# Shaping an antibody interface against PurS

An aspartate on one helix of the target stood out at this site, a negative charge close to a stretch of loop rich in proline, valine and isoleucine. The target was PurS, a subunit of phosphoribosylformylglycinamidine synthase from the Terrabacteria group, and the binder was an antibody Fv. All structures and effects described here came from computation, and none was measured in an experiment.

Target sequence: MNANVTVYVSLKEGVLDPQGSAVEKSLHQLGYESVADVRVGKTMTLTMSGDSKEAIAKQVEAMCDQLLANPVIEDFTYEIEEVLSV

Starting binder: VH: EVKLVESGGGLGQPGGSLRLSCATSGFSLNDTLINWARQPPGKALEWLGFIVTVEDASTTEYSASVKGRFTISRDNSQGILYLQMNTLRAEDSATYYCARRTRYGMSYWGQGTSVTVSS VL: DVLMTQTPLSLPVSLGDQASISCRFSQSLLDKHGKNYLEWYLQKSGQSPKLLIYKASNRFSGVPDRFSGSGSGTDFTLKISRVEAEDLGVYYCFQSKHLPYTFGGGTKLEIK

The two are predicted to dock like this:
């Protein structure tokens, strides 16, 4: 099957995010004082193929663990969308 | 080559202070997590806390046994981490280690530095 | 806080024996990706600890294949299929799923 995979990578909860803090400060200066916590992450979109959705998920987990995320400081989530034939 | 070297151990007095250093080389402190652990003579290893650094911003966590008494800090320009030990107690007598956590766990350890707190 | 128990505290063996060390936890060490945040370390006399096993079952680089880790969730085991003299020392499990992180109490592997 063919799939589009979206991977979301963000810093672990409790890890200070200086990019997020800088954005939060700028939002306060623009008058958005109700903004309490800004977290900046990465999104990666993959096109890939595999034998099943489960097989693709295993490959995505491995790629995140090995390269796409830093498991010491980051978390990831992902979505697998099956490509419908045209 | 990744290396960690602890120093600053020695004799302390109850209620006093000591500062330990962990000199690092062969890697950047950015996007790294460094643990401190200790081992009293003849006893088990004890995790003390960590410091994780992202873009020169640091997050620290501590074990209950040292929280409020010990502070972990860093000097990125020198590649040195510190363990500030305040309000020393006899039970703080131990060998102190710094260790770098990688995706595989604590893959790099220093040789340790000994602290003795006399009664 | 996670409660943990490492057993046995002392494990006398003859060279060539199989050895088995257990760690049990009051909370699961699984993350949402199915990874167990459990490591095994060996500390030989006079040395710093060395990583043996990570994520419960993966041997670290250079670790002989006579070492194997197993278990998931709350119960974990380290096995040594044939103990050699270089394997003697104190073994620790370590969990890094729940703050504060914790070492087990240690298992001293020693000659009978």
């Amino acid at each position: 099957m063919n799939a589009n995979v979206t991977v979301y990578v963000s810093l672990k909860e409790g890890v200070l995010d200086p990019q997020g803090s800088a954005v939060e400060k700028s939002l306060h200066q623009l008058g958005y004082e109700s903004v309490a916590d800004v977290r900046v992450g990465k999104t990666m979109t993959l096109t890939m193929s595999g034998d099943s959705k489960e097989a693709i998920a295993k490959q995505v987990e491995a790629m995140c663990d090995q390269l796409l995320a830093n498991p010491v400081i980051e978390d990831f989530t992902y979505e697998i969308e099956e490509v419908l034939s045209v | 080559e990744v290396k960690l070297v602890e120093s600053g151990g020695g004799l302390g007095q109850p209620g006093g202070s000591l500062r330990l250093s962990c000199a690092t080389s062969g890697f950047s402190l950015n996007d790294t997590l460094i643990n401190w652990a200790r081992q009293p003579p003849g006893k088990a290893l004890e995790w003390l806390g960590f410091i994780v650094t992202v873009e020169d911003a640091s997050t620290t966590e501590y074990s209950a046994s040292v929280k409020g008494r010990f502070t972990i800090s860093r000097d990125n320009s020198q590649g040195i981490l510190y363990l500030q030990m305040n309000t020393l107690r006899a039970e703080d007598s131990a060998t102190y280690y710094c260790a770098r956590r990688t995706r595989y766990g604590m893959s790099y350890w220093g040789q340790g530095t000994s602290v003795t707190v006399s009664s | 806080d996670v409660l943990m128990t490492q057993t046995p505290l002392s494990l006398p063996v003859s060279l060539g024996d199989q050895a088995s060390i257990s760690c049990r936890f009051s909370q699961s060490l699984l993350d949402k990706h199915g990874k167990n945040y459990l490591e095994w370390y060996l500390q030989k006399s006079g040395q710093s600890p060395k990583l043996l096993i990570y994520k419960a079952s993966n041997r670290f680089s250079g670790v002989p294949d006579r070492f194997s880790g197993s278990g998931s969730g709350t119960d974990f085991t380290l096995k040594i299929s044939r103990v050699e003299a270089e394997d003697l020392g104190v073994y620790y499990c370590f969990q890094s799923k729940h703050l504060p992180y914790t070492f087990g109490g240690g298992t001293k592997l020693e000659i009978k």

Numbering runs sequentially along each chain, without an antibody numbering scheme. Binder residues are labelled VH or VL, and each design was made from the current lead, the best design up to that point.

At the outset, the VH loops lay against the target's L11, V15, P18, V72 and I73. The aspartate, target D65, met VH R103 and VL K55, while VL H33 reached target E61 and F76.

## VH D31->H, L33->N and R103->I

The variant with VH D31->H and L33->N in CDR-H1 and R103->I in CDR-H3 looked like a far worse binder than the starting design in the prediction. No reliable bound arrangement emerged. VH D31 had rested on target I73 and VH L33 on V72, while VH R103 had hydrogen-bonded to the D65 backbone and touched Q66 and P71. Isoleucine cannot donate a side-chain hydrogen bond, but the blame could not be assigned to any single mutation.

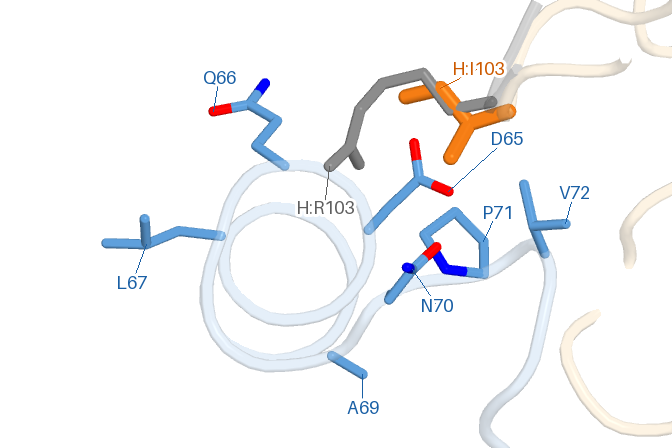
VH R103->I, overlaid on the earlier design's pose near target D65, Q66 and P71, with the old side chain gray, the new one orange and target residues blue. Here and below, any dashes link polar atoms that lie close in one sampled model; the text follows the consensus of the predictions, so the two can differ.

## VH L33->K and VL K55->R

Following VH L33->K in CDR-H1 and VL K55->R in CDR-L2, the binder was predicted to bind more strongly, and it became the current lead. The lysine lay against target V72 as leucine had, presumably through its hydrocarbon stem. The arginine kept the salt bridge to target D65, and its broad guanidinium group may have suited that carboxylate better. VH V52 also gained contact with target V15. This design alone could not separate the two mutations.

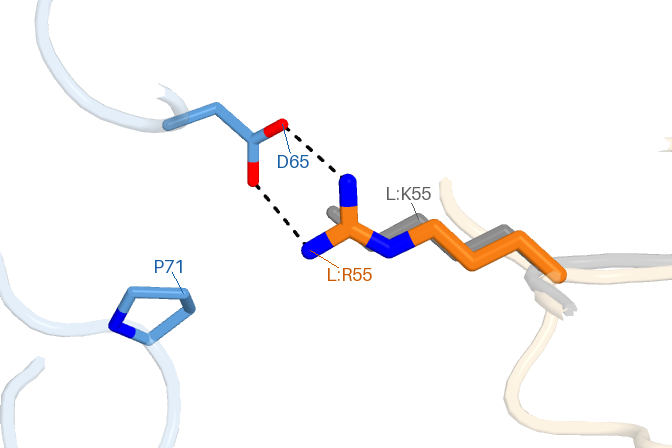
VL K55->R beside target D65 and P71.

## VH R101->M

The modelled grip of the VH R101->M variant was no tighter or looser than before, so the lead was unchanged. Both side chains at this CDR-H3 position only grazed target V72. A hydrogen bond appeared between the VH D31 backbone and target N70, without evident benefit. The arginine's charge seemed dispensable.

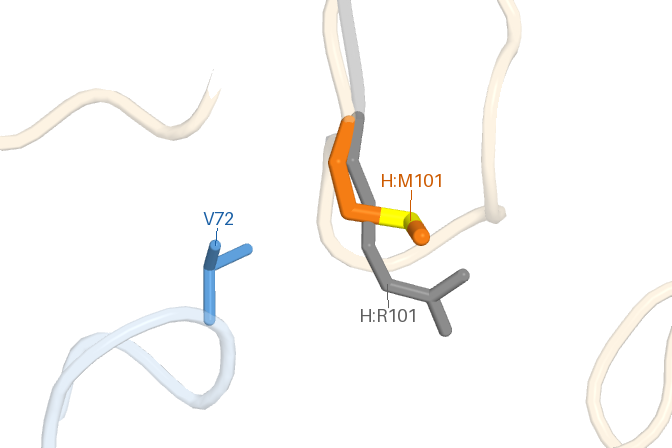
VH R101->M near target V72.

## VL H33->G

With VL H33->G in place in CDR-L1, the binder was predicted to underperform the current lead by a wide margin. The histidine had hydrogen-bonded to target E61 and the F76 backbone while lying against both residues. Glycine has no side chain to do either job, and the model found no dependable pose. The imidazole ring probably served as an anchor.

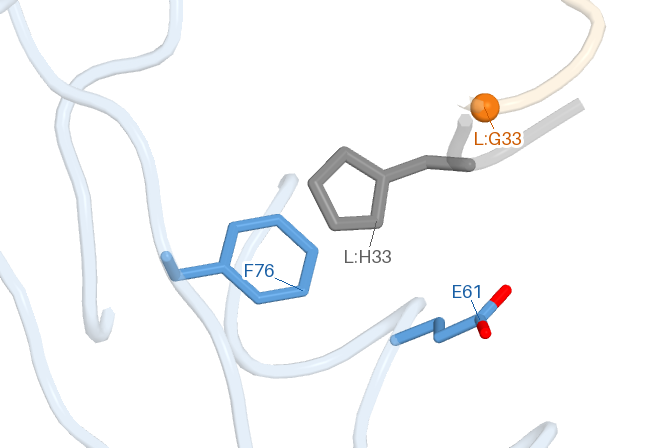
VL H33->G beside target E61 and F76.

## VH V52->I

The VH V52->I variant looked like a better binder in the model and became the current lead. This CDR-H2 residue sat against target V15 before and after. Isoleucine keeps valine's branched shape and adds a carbon, so it plausibly filled the same hydrophobic space more fully.

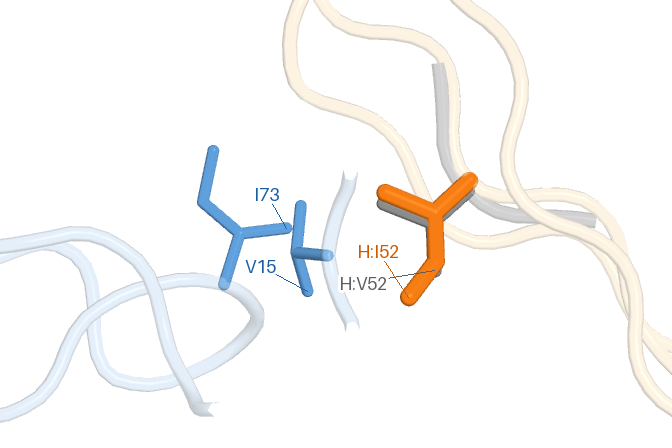
VH V52->I near target V15 and I73.

## VH D31->G, VH A57->V and VL L99->D

Following VH D31->G, VH A57->V and VL L99->D, the binder was expected to bind about as strongly as before, and the lead stood. VH G31 traded contact with target I73 for a backbone hydrogen bond to N70. In CDR-H2, VH V57 touched target L16 as well as P18, but VH V54 lost target L11. VL position 99, in CDR-L3, had no lasting target contact with either side chain. Gains and losses may have cancelled.

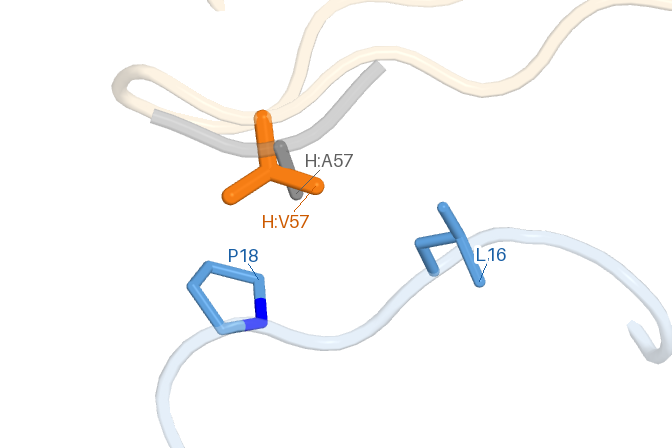
VH A57->V beside target L16 and P18.

## VH D31->G and A57->V

The computed grip of the VH D31->G and A57->V variant was about the same as the lead's, and neither mutation was retained. Again VH G31 bonded to target N70 in place of touching I73, and VH V57 added target L16 to P18. The similar outcome with VL L99 left intact suggested that its replacement had mattered little.

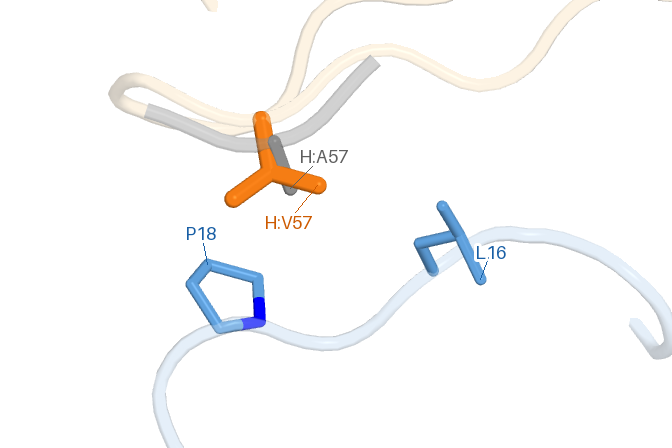
VH A57->V, from the double mutant, with target L16 and P18.

## VH A57->V

With VH A57->V alone in place, the binder matched the current lead in the prediction and was set aside. Alanine had touched target P18, and the larger valine reached L16 too. There was evidently room for it, but an added contact did not amount to better predicted binding.

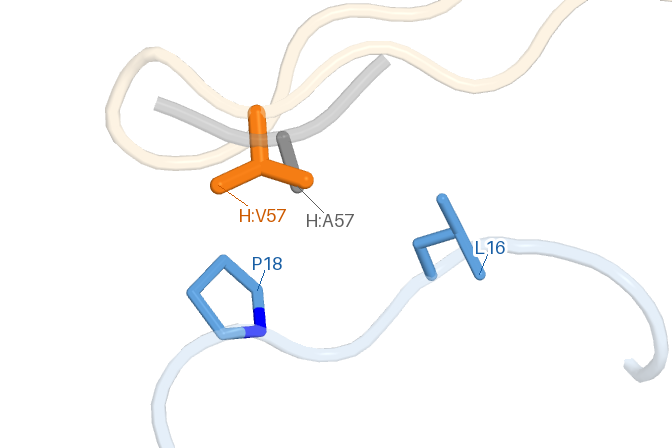
The single mutation VH A57->V next to target L16 and P18.

## VH T59->N

The VH T59->N variant looked like a worse binder than the current lead in the model. This CDR-H2 threonine had lain against target V15 and hydrogen-bonded to the L16 backbone. Asparagine bonded to the backbones of both G14 and L16 and touched L16, but gave up V15. The extra polar contact apparently did not repay the loss of threonine's nonpolar one.

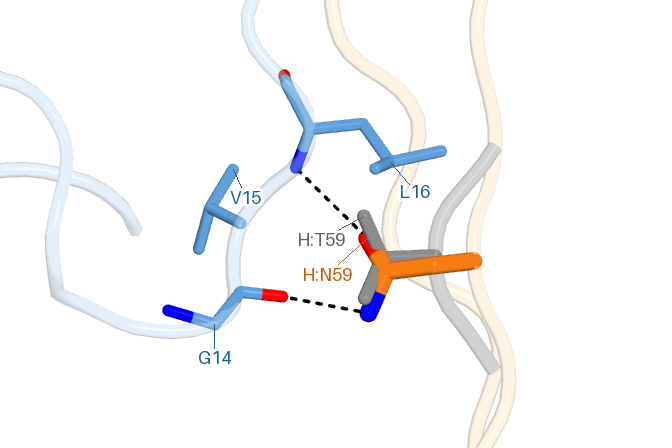
VH T59->N alongside target G14, V15 and L16.

## VH K33->L

Following the reversion VH K33->L, the binder was predicted to bind as strongly as before, and the lead kept its lysine. Either side chain rested on target V72, so a hydrocarbon surface seemed sufficient here. By inference, the earlier paired gain owed more to VL K55->R, although that mutation was never tested alone.

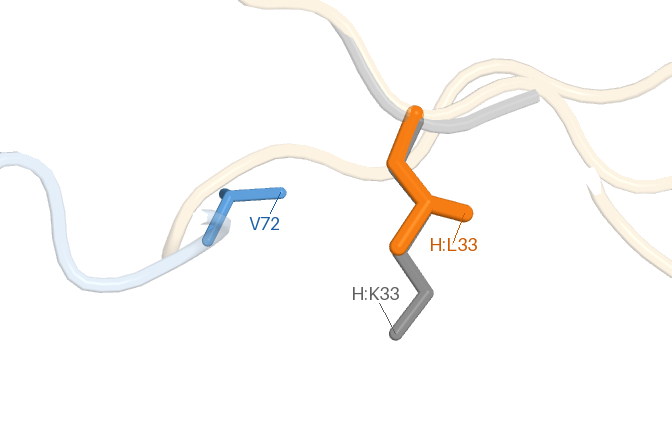
VH K33->L next to target V72.

## VH D31->G, R101->M and Y104->F

The variant combining VH D31->G, R101->M and Y104->F had a tighter predicted grip and became the current lead. VH G31 exchanged contact with target I73 for the backbone hydrogen bond to N70, and VH I52 picked up I73. VH M101 now settled against target V72, which arginine had only brushed. In CDR-H3, neither VH Y104 nor F104 held a steady target contact.

The hydrophobic surfaces may have fitted together more closely. However, the glycine and methionine had each appeared in designs with no gain, and the phenylalanine was never isolated, so the credit belonged to the combination.

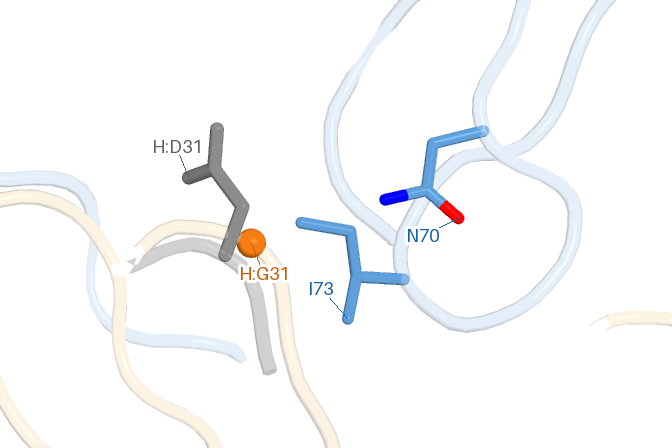
VH D31->G near target N70 and I73.

## VH G31->S, V54->K and T59->R

With VH G31->S, V54->K and T59->R in place, the binder fell far below the current lead in the prediction, and no credible pose was found. VH G31 had bonded to target N70, VH V54 in CDR-H2 had covered L11 and P18, and VH T59 had engaged V15 and L16. Long, charged side chains were probably a poor match for this nonpolar patch, though the individual effects were unresolved.

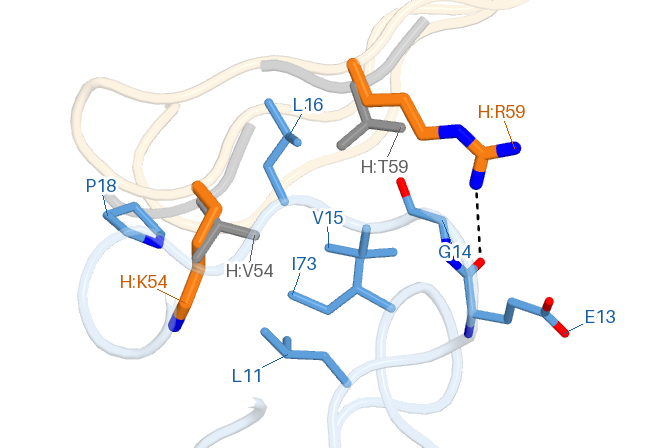
VH V54->K and T59->R near target L11, V15, L16 and P18.

## VH S58->V

The VH S58->V variant looked like neither a better nor a worse binder in the model, and serine stayed. Both residues made only glancing contact with target L16. This CDR-H2 position probably lay too far out for added hydrophobicity to help.

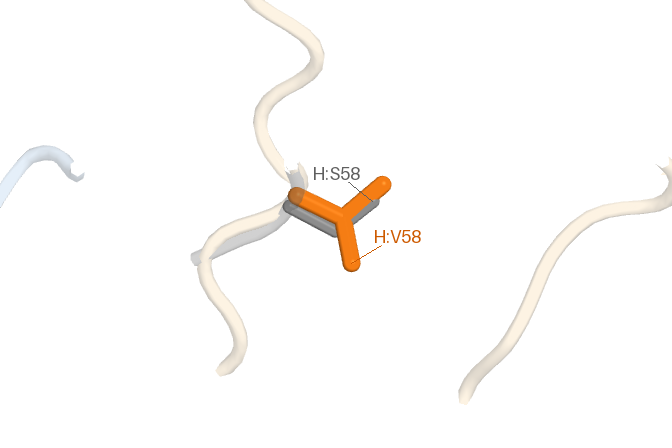
VH S58->V, with no target residue close enough to be drawn.

## VH A57->P

Following VH A57->P, the binder was predicted to bind far more weakly than the current lead. Proline extended alanine's contact with target P18 to L16, just as the harmless valine had, so the contacts did not explain the drop. Proline restricts the backbone and removes its amide hydrogen, which may have strained CDR-H2.

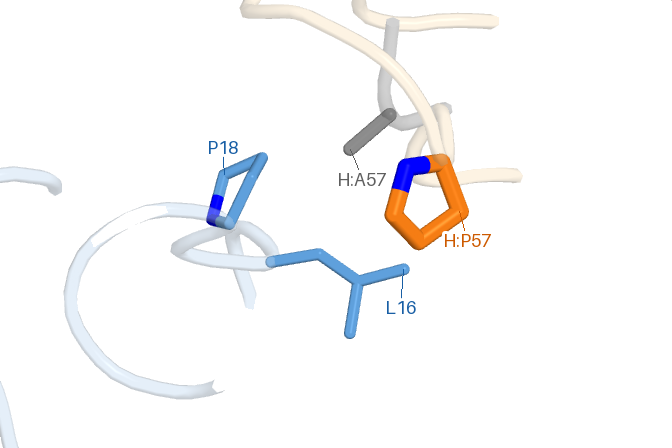
VH A57->P beside target L16 and P18.

## VH S58->F and R103->K

The modelled grip of the VH S58->F and R103->K variant was essentially unchanged, so the lead remained. VH F58, like serine, scarcely reached target L16. In the lead, VH R103 had both a salt bridge to target D65 and a hydrogen bond to its backbone. Lysine kept the hydrogen bond and touched target P71 but lacked the salt bridge, and VH M101 lost its hold on V72. The backbone bond may therefore have been the more important feature at VH position 103.

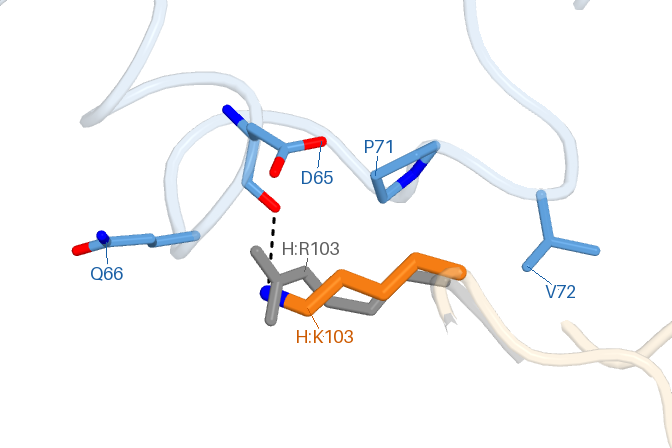
VH R103->K near target D65, Q66, P71 and V72.

## VH G31->R and I52->K

With VH G31->R and I52->K in place, the binder was computed to underperform the current lead badly, with no trustworthy pose. VH G31 had bonded to target N70, and VH I52 had lain against V15 and I73. Burying a lysine charge there would be costly, and arginine may have crowded the space near N70. Either or both could have been responsible.

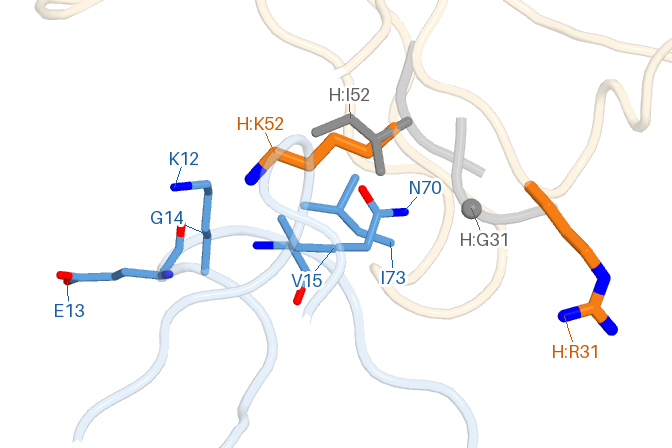
VH G31->R and I52->K, overlaid on the earlier design's pose near target V15, N70 and I73.

## VH T32->N, I52->V and T59->S

The variant with VH T32->N, I52->V and T59->S looked like a worse binder in the prediction and was not kept. In CDR-H1, VH N32 lost threonine's faint contact with target I73. VH V52 still reached target V15 and I73, with less bulk. VH S59 bonded to the target's G14 and L16 backbones but lost V15, as asparagine had. The decline agreed with the earlier single mutations at VH positions 52 and 59, without singling out a cause.

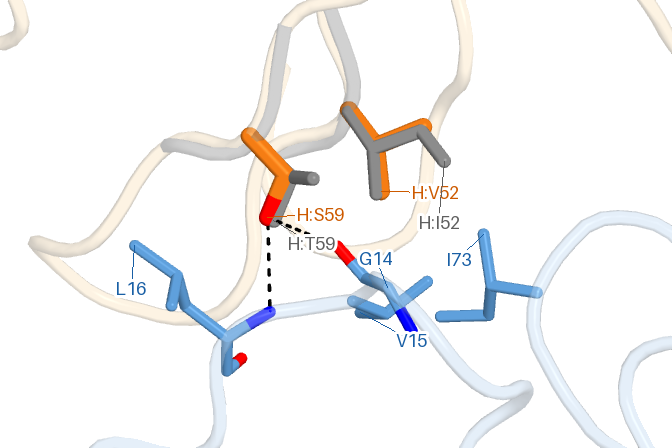
VH T59->S and I52->V near target G14, V15, L16 and I73.

## What the predictions favored for PurS

The best design carried VH D31->G, L33->K, V52->I, R101->M and Y104->F, together with VL K55->R. It was predicted to bind far better than the starting design, with a confidently modelled interface.

Final binder: VH: EVKLVESGGGLGQPGGSLRLSCATSGFSLNGTKINWARQPPGKALEWLGFIITVEDASTTEYSASVKGRFTISRDNSQGILYLQMNTLRAEDSATYYCARMTRFGMSYWGQGTSVTVSS VL: DVLMTQTPLSLPVSLGDQASISCRFSQSLLDKHGKNYLEWYLQKSGQSPKLLIYRASNRFSGVPDRFSGSGSGTDFTLKISRVEAEDLGVYYCFQSKHLPYTFGGGTKLEIK

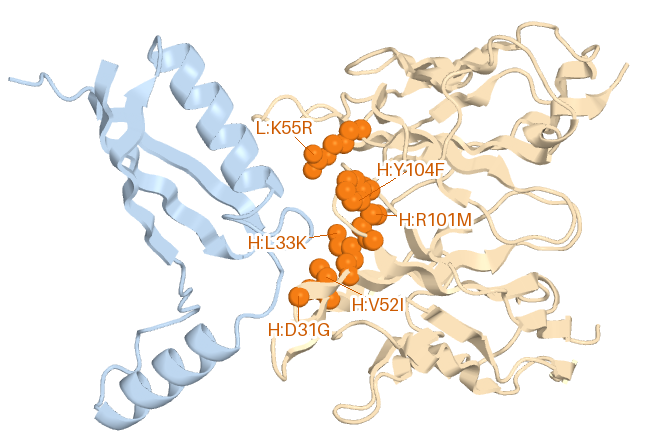
The whole final complex, with the target pale blue, the binder pale orange and side chains that differ from the start shown as orange spheres.

On the target's nonpolar patch, the predictions favored compact, branched side chains. Isoleucine at VH 52 covered V15 and I73, and valine at VH 54 lay on L11 and P18. Threonine at VH 59 combined contact with V15 and a hydrogen bond to the L16 backbone. Target V72 accepted leucine or lysine at VH 33, and met methionine at VH 101 in the best combination, where glycine at VH 31 bonded to N70.

On the polar side, the models favored histidine at VL 33 against target E61 and F76. Target D65 was served by arginine at VL 55 and a hydrogen-bond donor, arginine or lysine, at VH 103.

The predictions argued against stripping the VL H33 side chain, placing proline at VH 57, or giving up the V15 contact at VH 59. Long, charged residues at VH 52, 54 and 59 also appeared unfavorable, though they were tested only in combinations. Extra hydrophobic bulk at VH 57 or 58 brought no predicted gain.